# Fitting a minibinder to a viral peptidyl-tRNA hydrolase

This site on the peptidyl-tRNA hydrolase of an unclassified Klosneuvirinae virus mixes methionines and tyrosines with lysines and exposed backbone. A binder has to cover the greasy parts while leaving polar groups access to water or a hydrogen-bond partner.

Target sequence: MEKPIVQYLIVNSDLNMGKGKIASQIGHCVNEITERIIISAYESKKPPEYYSTYMKWKMHGSAKIVLKASGEKLQELMKLDHCIPVYDAGKTQIEAGSLTCIGFYPSSEIGVLLKDLKLL

Starting minibinder, 91 residues: GYKEKVERIAERLGDSYEGKFALLLYMQEYAKRYSKLPTREVADIFVEVYEEVVEKNLSFLEIVEKVAERLGFSEKQVEEMLEFVERQLRQ

Predicted complex (target, then binder):
Amino acid sequence: MEKPIVQYLIVNSDLNMGKGKIASQIGHCVNEITERIIISAYESKKPPEYYSTYMKWKMHGSAKIVLKASGEKLQELMKLDHCIPVYDAGKTQIEAGSLTCIGFYPSSEIGVLLKDLKLL
Amino acid sequence: GYKEKVERIAERLGDSYEGKFALLLYMQEYAKRYSKLPTREVADIFVEVYEEVVEKNLSFLEIVEKVAERLGFSEKQVEEMLEFVERQLRQ
């Protein structure tokens, strides 16, 4: 059996967000990632490797792992490829423009770089 | 008999790898609901077919035939699966 493909999402633990806000920010991140992957497929003659990884991930049940880390750590991780940040619009609980979470495209490889982070 | 259904589905989805992947996902949903295989085994079958589609650029008909072979479906079961796919496409 090949290494499992997982979508990792990391919440900014420095922010005081309630459960509902966190859930909505994670949903936004997943939606943004999905949209980018789908759009990129329309722009190419052959599926890019990350599209193939995405499809296999979907076929195996779309496993996700949600972690937490400091805002500083999120800024560092954002430098990695296939990472999508989410910034809050400032409607509730936290300051407008705050980095609320980041998410990665589904991957079998990125987990090694995240192994020291805590589950949400 | 199911070649005409495959042709209609292919026409609706378009001759592209996105259309072929959409067909695979709809067929996987059918198999999860109606085959007697465990969900994990169904997933493994569909990943293997997906890999072959990408590697060999399988036609829509070849995809359906490969899926049918791997699931052990009769011609009647394939027709039922394709009717399910057509219903999903109308939504």

All structures and effects on binding come from computation, not experiment. Each mutant is made from, and compared with, the working design, meaning the best so far.

## The target's loop and Met59–His60 patch

Tyr17→Ile, in binder helix 2, scores below the starting design. Tyrosine hydrogen-bonds to the backbone of target Ala41 and Ser44 and lies against Ala41, Lys45, Lys46, Pro47 and Tyr51. The mutant cannot be placed reliably, perhaps because isoleucine has neither the ring nor the hydroxyl.

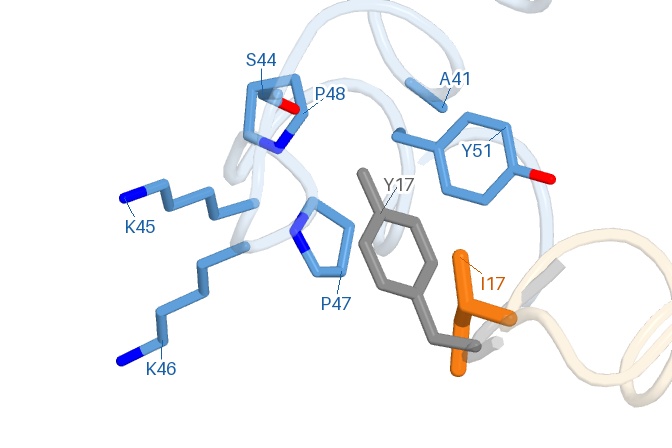
Tyr17→Ile, with the old side chain gray, the new one orange, and target residues including Ala41, Ser44 and Pro47 blue. Only one of the repeated predictions is pictured each time, with dashes for its possible hydrogen bonds; only those that persist from model to model count as bonds in the text.

Gln28→Pro, further along helix 2, leaves predicted affinity about the same and is not kept. Glutamine's packing and backbone hydrogen bond with target Met59 disappear, as does some packing by binder Tyr17 and Leu24. Binder Lys32 now bonds to that backbone, which may compensate.

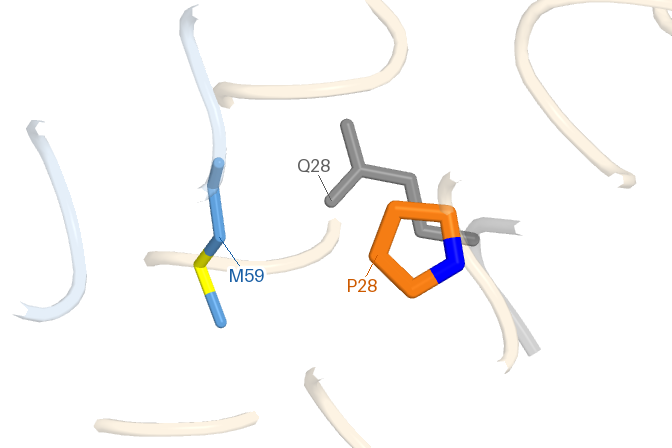
Gln28→Pro beside target Met59.

With Ala43→Val, in helix 3, the modelled interface deteriorates. Alanine rests against target His60, whereas the valine mutant has no dependable binding geometry. A branched side chain may be too bulky here.

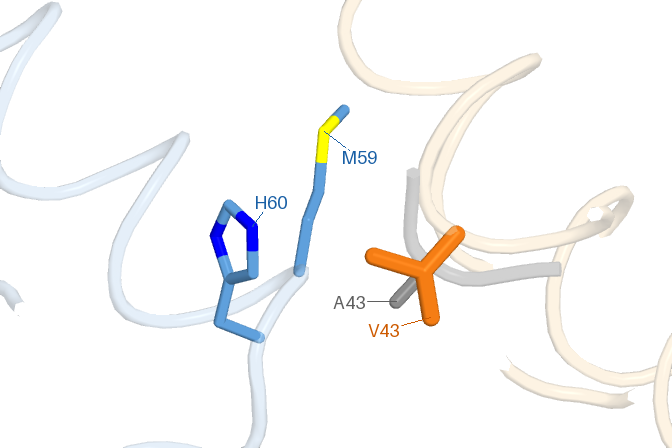
Ala43→Val near target Met59 and His60.

Tyr17→Arg is predicted to be damaging, and the binder's placement becomes uncertain. Arginine can donate hydrogen bonds, but it would bring positive charge to where the ring meets target Lys45 and Lys46.

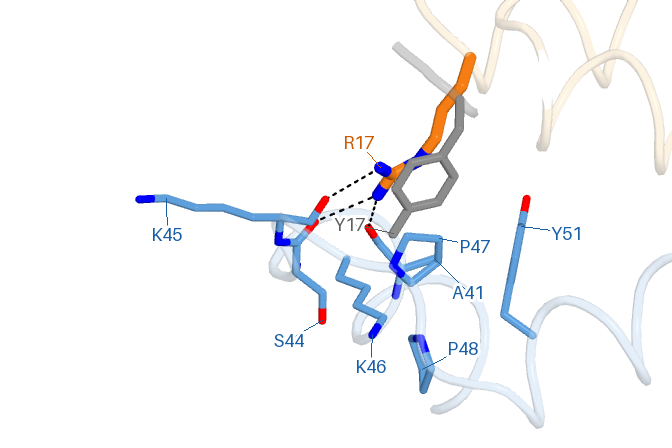
Tyr17→Arg with target Lys45, Lys46 and Pro47.

Predicted affinity is also lower for Tyr17→Gln, again without a trustworthy pose. A neutral amide avoids the charge problem, so hydrogen-bonding ability alone seems unable to replace tyrosine's reach and broad contact with the target loop.

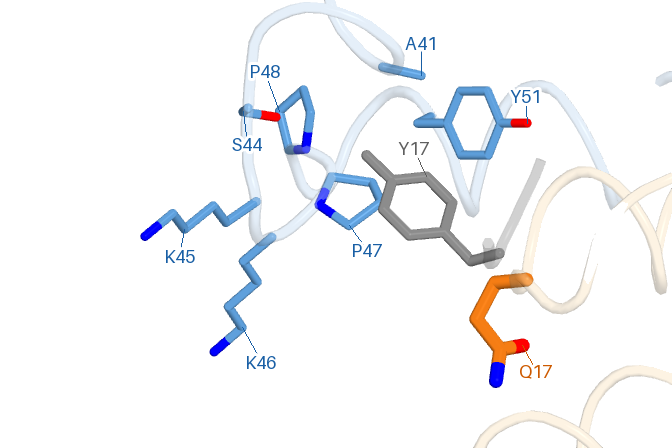
Tyr17→Gln with target Ala41, Ser44 and Tyr51.

## Helix 2 opposite the target's tyrosines

Glu18→Phe scores far above the starting design and becomes the working design. Glutamate touches target Tyr42 and hydrogen-bonds to its backbone. Phenylalanine gives up that bond but spreads across Ala41, Tyr42 and Tyr51, while binder Phe46 gains contact with target Met59. This largely nonpolar patch probably suits a ring better than a carboxylate, which is costly to strip of water.

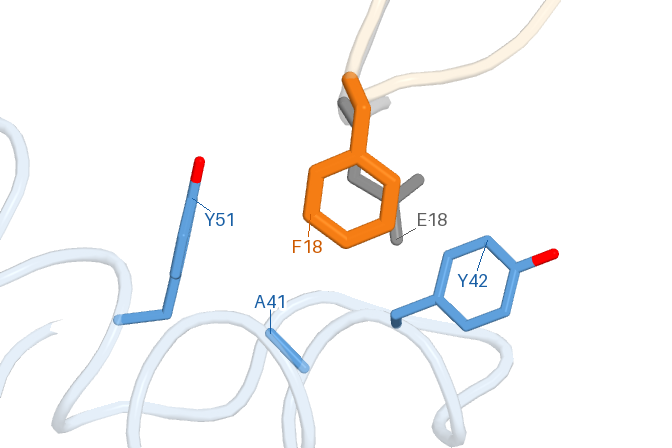
Glu18→Phe among target Ala41, Tyr42 and Tyr51.

The predicted effect of Phe21→Leu, one turn along, is strongly negative. Phenylalanine spans target Pro47, Tyr51 and Met55, and with leucine no convincing complex emerges. Its branched shape may fit poorly where the flat ring lies, though the contacts cannot establish that.

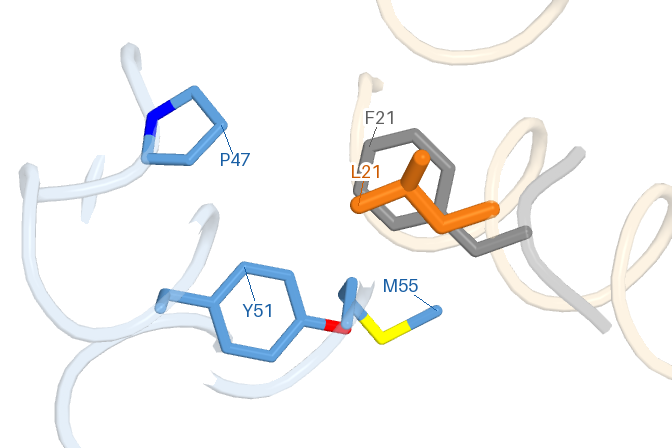
Phe21→Leu facing target Pro47, Tyr51 and Met55.

## Around target Met55, Met59 and His60

Gln28→Met scores below the working design. Methionine still touches target Met59 but cannot hydrogen-bond to its backbone. Unlike in the proline mutant, no substitute bond appears, which may explain the difference.

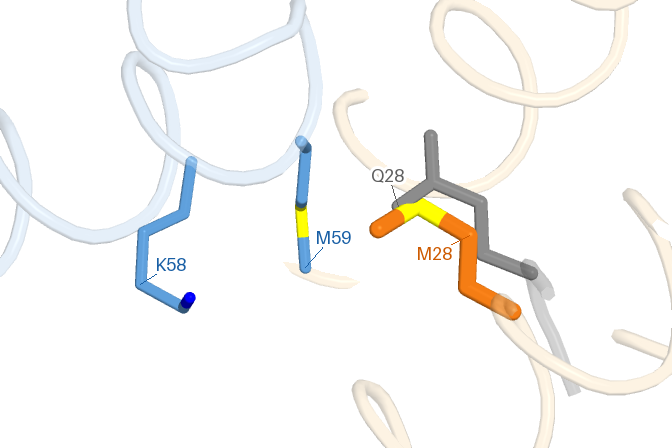
Gln28→Met beside target Lys58 and Met59.

Asp44→Ser, in helix 3, is predicted to be tolerated, with no real change, and Asp44 stays. Aspartate hydrogen-bonds to target His60, while serine makes no lasting contact. The bond apparently adds little, perhaps because water competes for both partners.

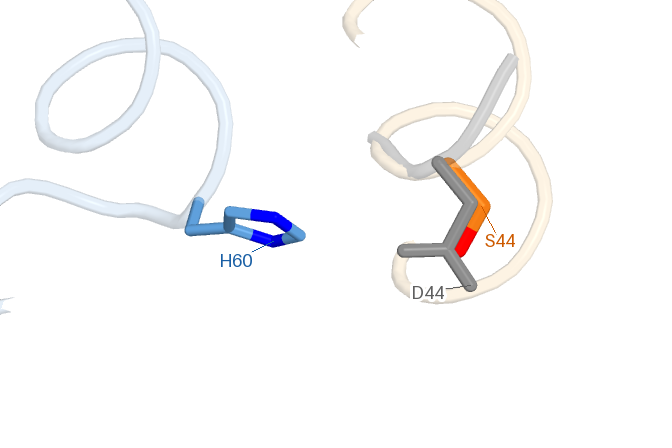
Asp44→Ser near target His60.

For Gln28→Lys, predicted affinity is much lower. Lysine retains both the packing and the backbone hydrogen bond at target Met59, so the contacts do not explain the drop. Positive charge near target Lys58 is one possible cause.

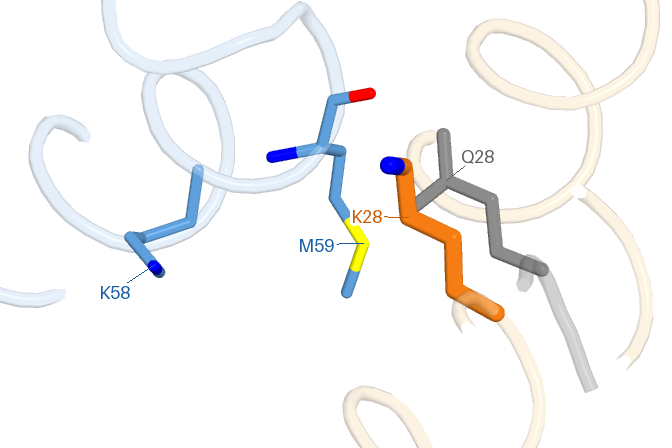
Gln28→Lys with target Lys58 and Met59.

Leu25→Lys, in helix 2, makes the modelled interface deteriorate sharply. Leucine nestles against target Met55, Lys58 and Met59, and the mutant finds no well-defined position. Burying a charge among methionines, next to another lysine, is probably expensive.

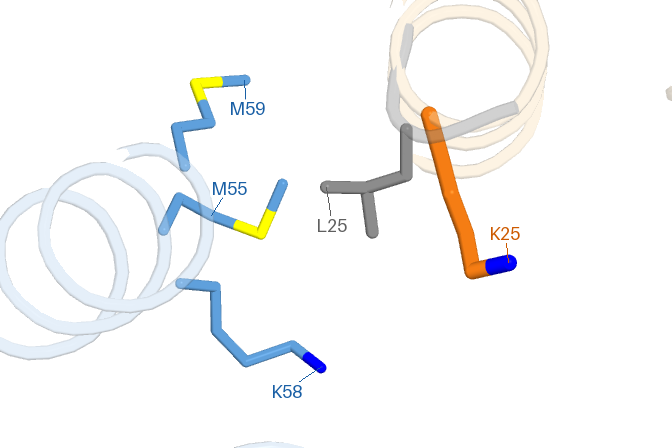
Leu25→Lys facing target Met55, Lys58 and Met59.

## The surface around target Tyr51

Phe21→Gly is predicted to be advantageous and joins Phe18 in the working design. The ring's contacts with target Pro47, Tyr51 and Met55 shrink to a graze of Met55. Binder Tyr17 gains packing against target Ala41, while binder Phe46 leaves Met59. The contacts do not readily explain the gain. Removing the side chain may let its neighbours settle in a way that neither phenylalanine nor leucine allows.

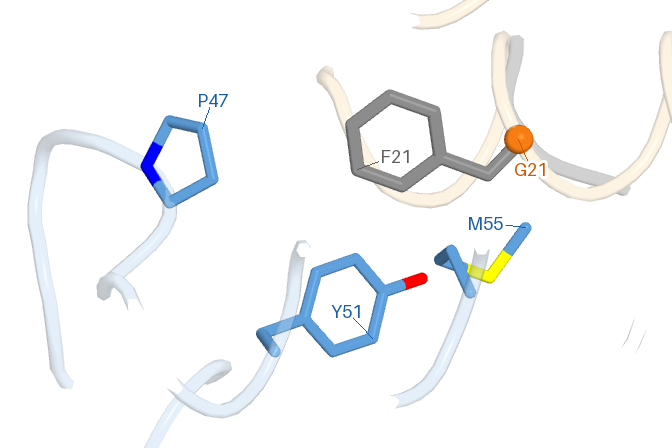
Phe21→Gly opposite target Pro47, Tyr51 and Met55.

Phe18→Leu scores about level with the working design, so Phe18 remains. Leucine loses target Ile38 but still covers Ala41, Tyr42 and Tyr51. Binder Tyr17 gains a bond to the target's Ser44 backbone, and binder Phe46 returns to Met59. Nonpolar coverage seems to matter more than aromaticity here.

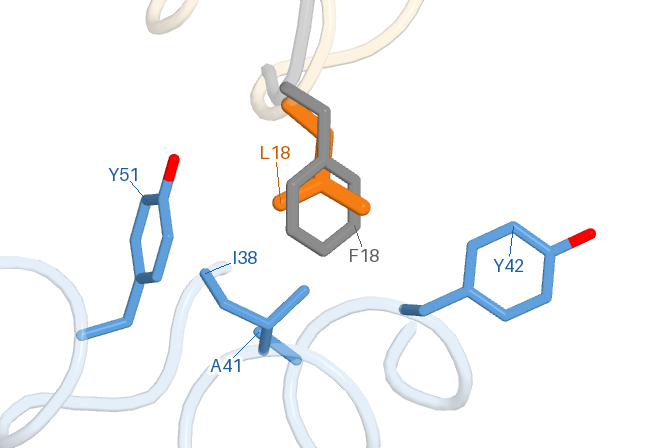
Phe18→Leu among target Ile38, Ala41, Tyr42 and Tyr51.

## The face of binder helix 3

The predicted effect of Tyr50→Phe is roughly neutral, and it is not carried forward. Either ring lies across target Ser52, Met55 and Met59, suggesting that the hydroxyl is dispensable in this design. Binder Tyr17 loses its contacts with target Ala41 and Lys46 at no evident net cost.

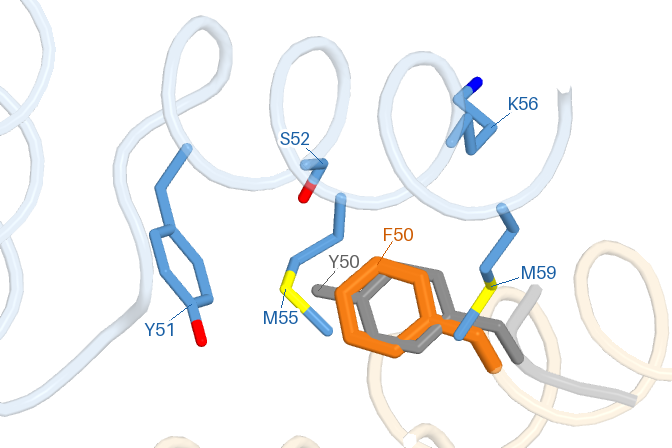
Tyr50→Phe over target Ser52, Met55 and Met59.

With Val47→Tyr the modelled interface improves, and the mutation enters the working design. Valine touches target Lys56, Met59 and His60, while tyrosine keeps only Lys56 and Met59. The larger ring may cover their long side chains more fully, but its surroundings also rearrange. Binder Phe46 reaches target Met59, binder Tyr50 shifts from Met59 to Tyr51, and binder Tyr17 bonds to the Ser44 backbone. The gain comes despite the loss of binder Glu51's packing and salt bridge with target Lys56.

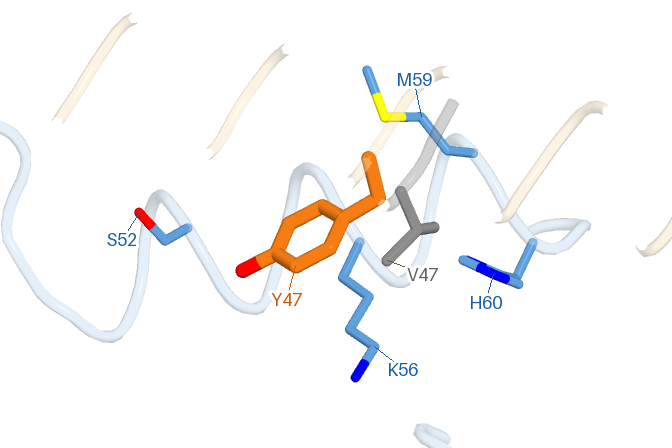
Val47→Tyr beside target Lys56, Met59 and His60.

Ala43→Arg scores far below the working design. Arginine, like alanine, touches target His60, but nearby contacts shift. Binder Tyr47 trades target Met59 for His60, and binder Tyr50 gives up Tyr51 and its Ser52 hydrogen bond for Lys56 and Met59. Together with the valine result, this suggests that extra bulk here disturbs the seating of helix 3.

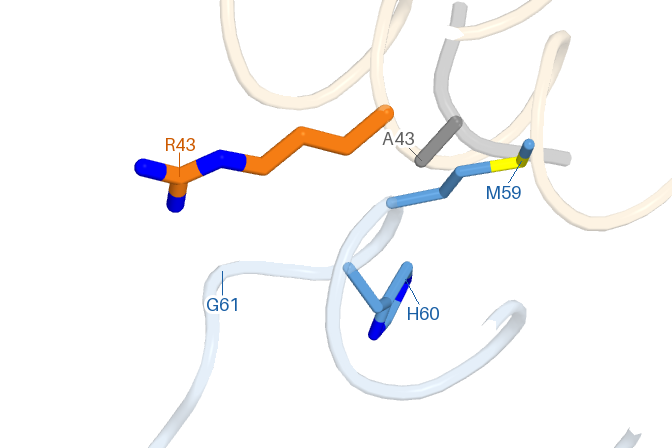
Ala43→Arg near target Met59, His60 and Gly61.

## The loop around target Pro47

Tyr17→Glu is predicted to be severely damaging. Glutamate keeps target Pro47 and hydrogen-bonds to Ser52, but loses the Ala41 and Ser44 backbone bonds and the packing against Ala41, Lys46 and Tyr51. Binder Tyr47 and Tyr50 shift as in the Ala43→Arg mutant. A carboxylate offers neither a hydrogen-bond donor nor an aromatic face, and every replacement tried here lacks that combination.

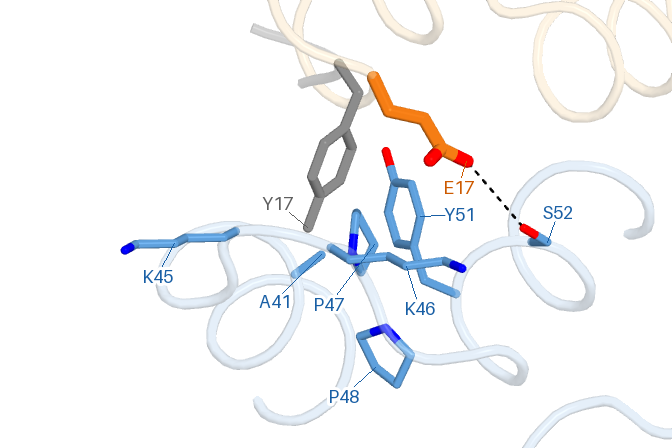
Tyr17→Glu with target Ala41, Pro47, Tyr51 and Ser52.

## The whole interface

The best design carries Glu18→Phe + Phe21→Gly + Val47→Tyr. It scores far above the start, and its interface is modelled with confidence.

Final sequence: GYKEKVERIAERLGDSYFGKGALLLYMQEYAKRYSKLPTREVADIFYEVYEEVVEKNLSFLEIVEKVAERLGFSEKQVEEMLEFVERQLRQ

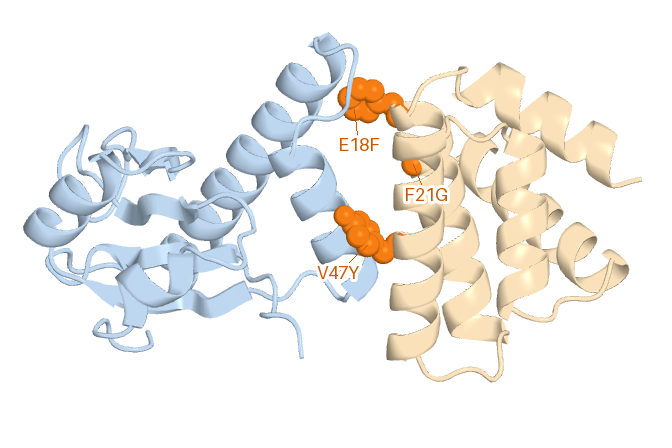
The final complex, with the target pale blue, the binder pale orange, and the changes at binder positions 18, 21 and 47 as orange spheres.

The predictions favor a mostly nonpolar face held by hydrogen bonds to the target's backbone. On binder helix 2, that means tyrosine at 17 for the target loop, phenylalanine or leucine at 18 against target Tyr42 and Tyr51, and leucine at 25 over target Met55 and Met59. Glutamine at 28 supplies a neutral donor to the Met59 backbone. At 21, glycine is preferred to phenylalanine, yet leucine fares far worse, so size alone is no guide.

On binder helix 3, they favor a small alanine at 43, tyrosine at 47 across target Lys56 and Met59, and either ring tested at 50. The side-chain bonds made by binder Asp44 and Glu51 appear expendable. The changes to avoid are replacing Tyr17, enlarging Ala43, putting methionine at 28, and placing lysine at 25 or 28, close to the target's own Lys58.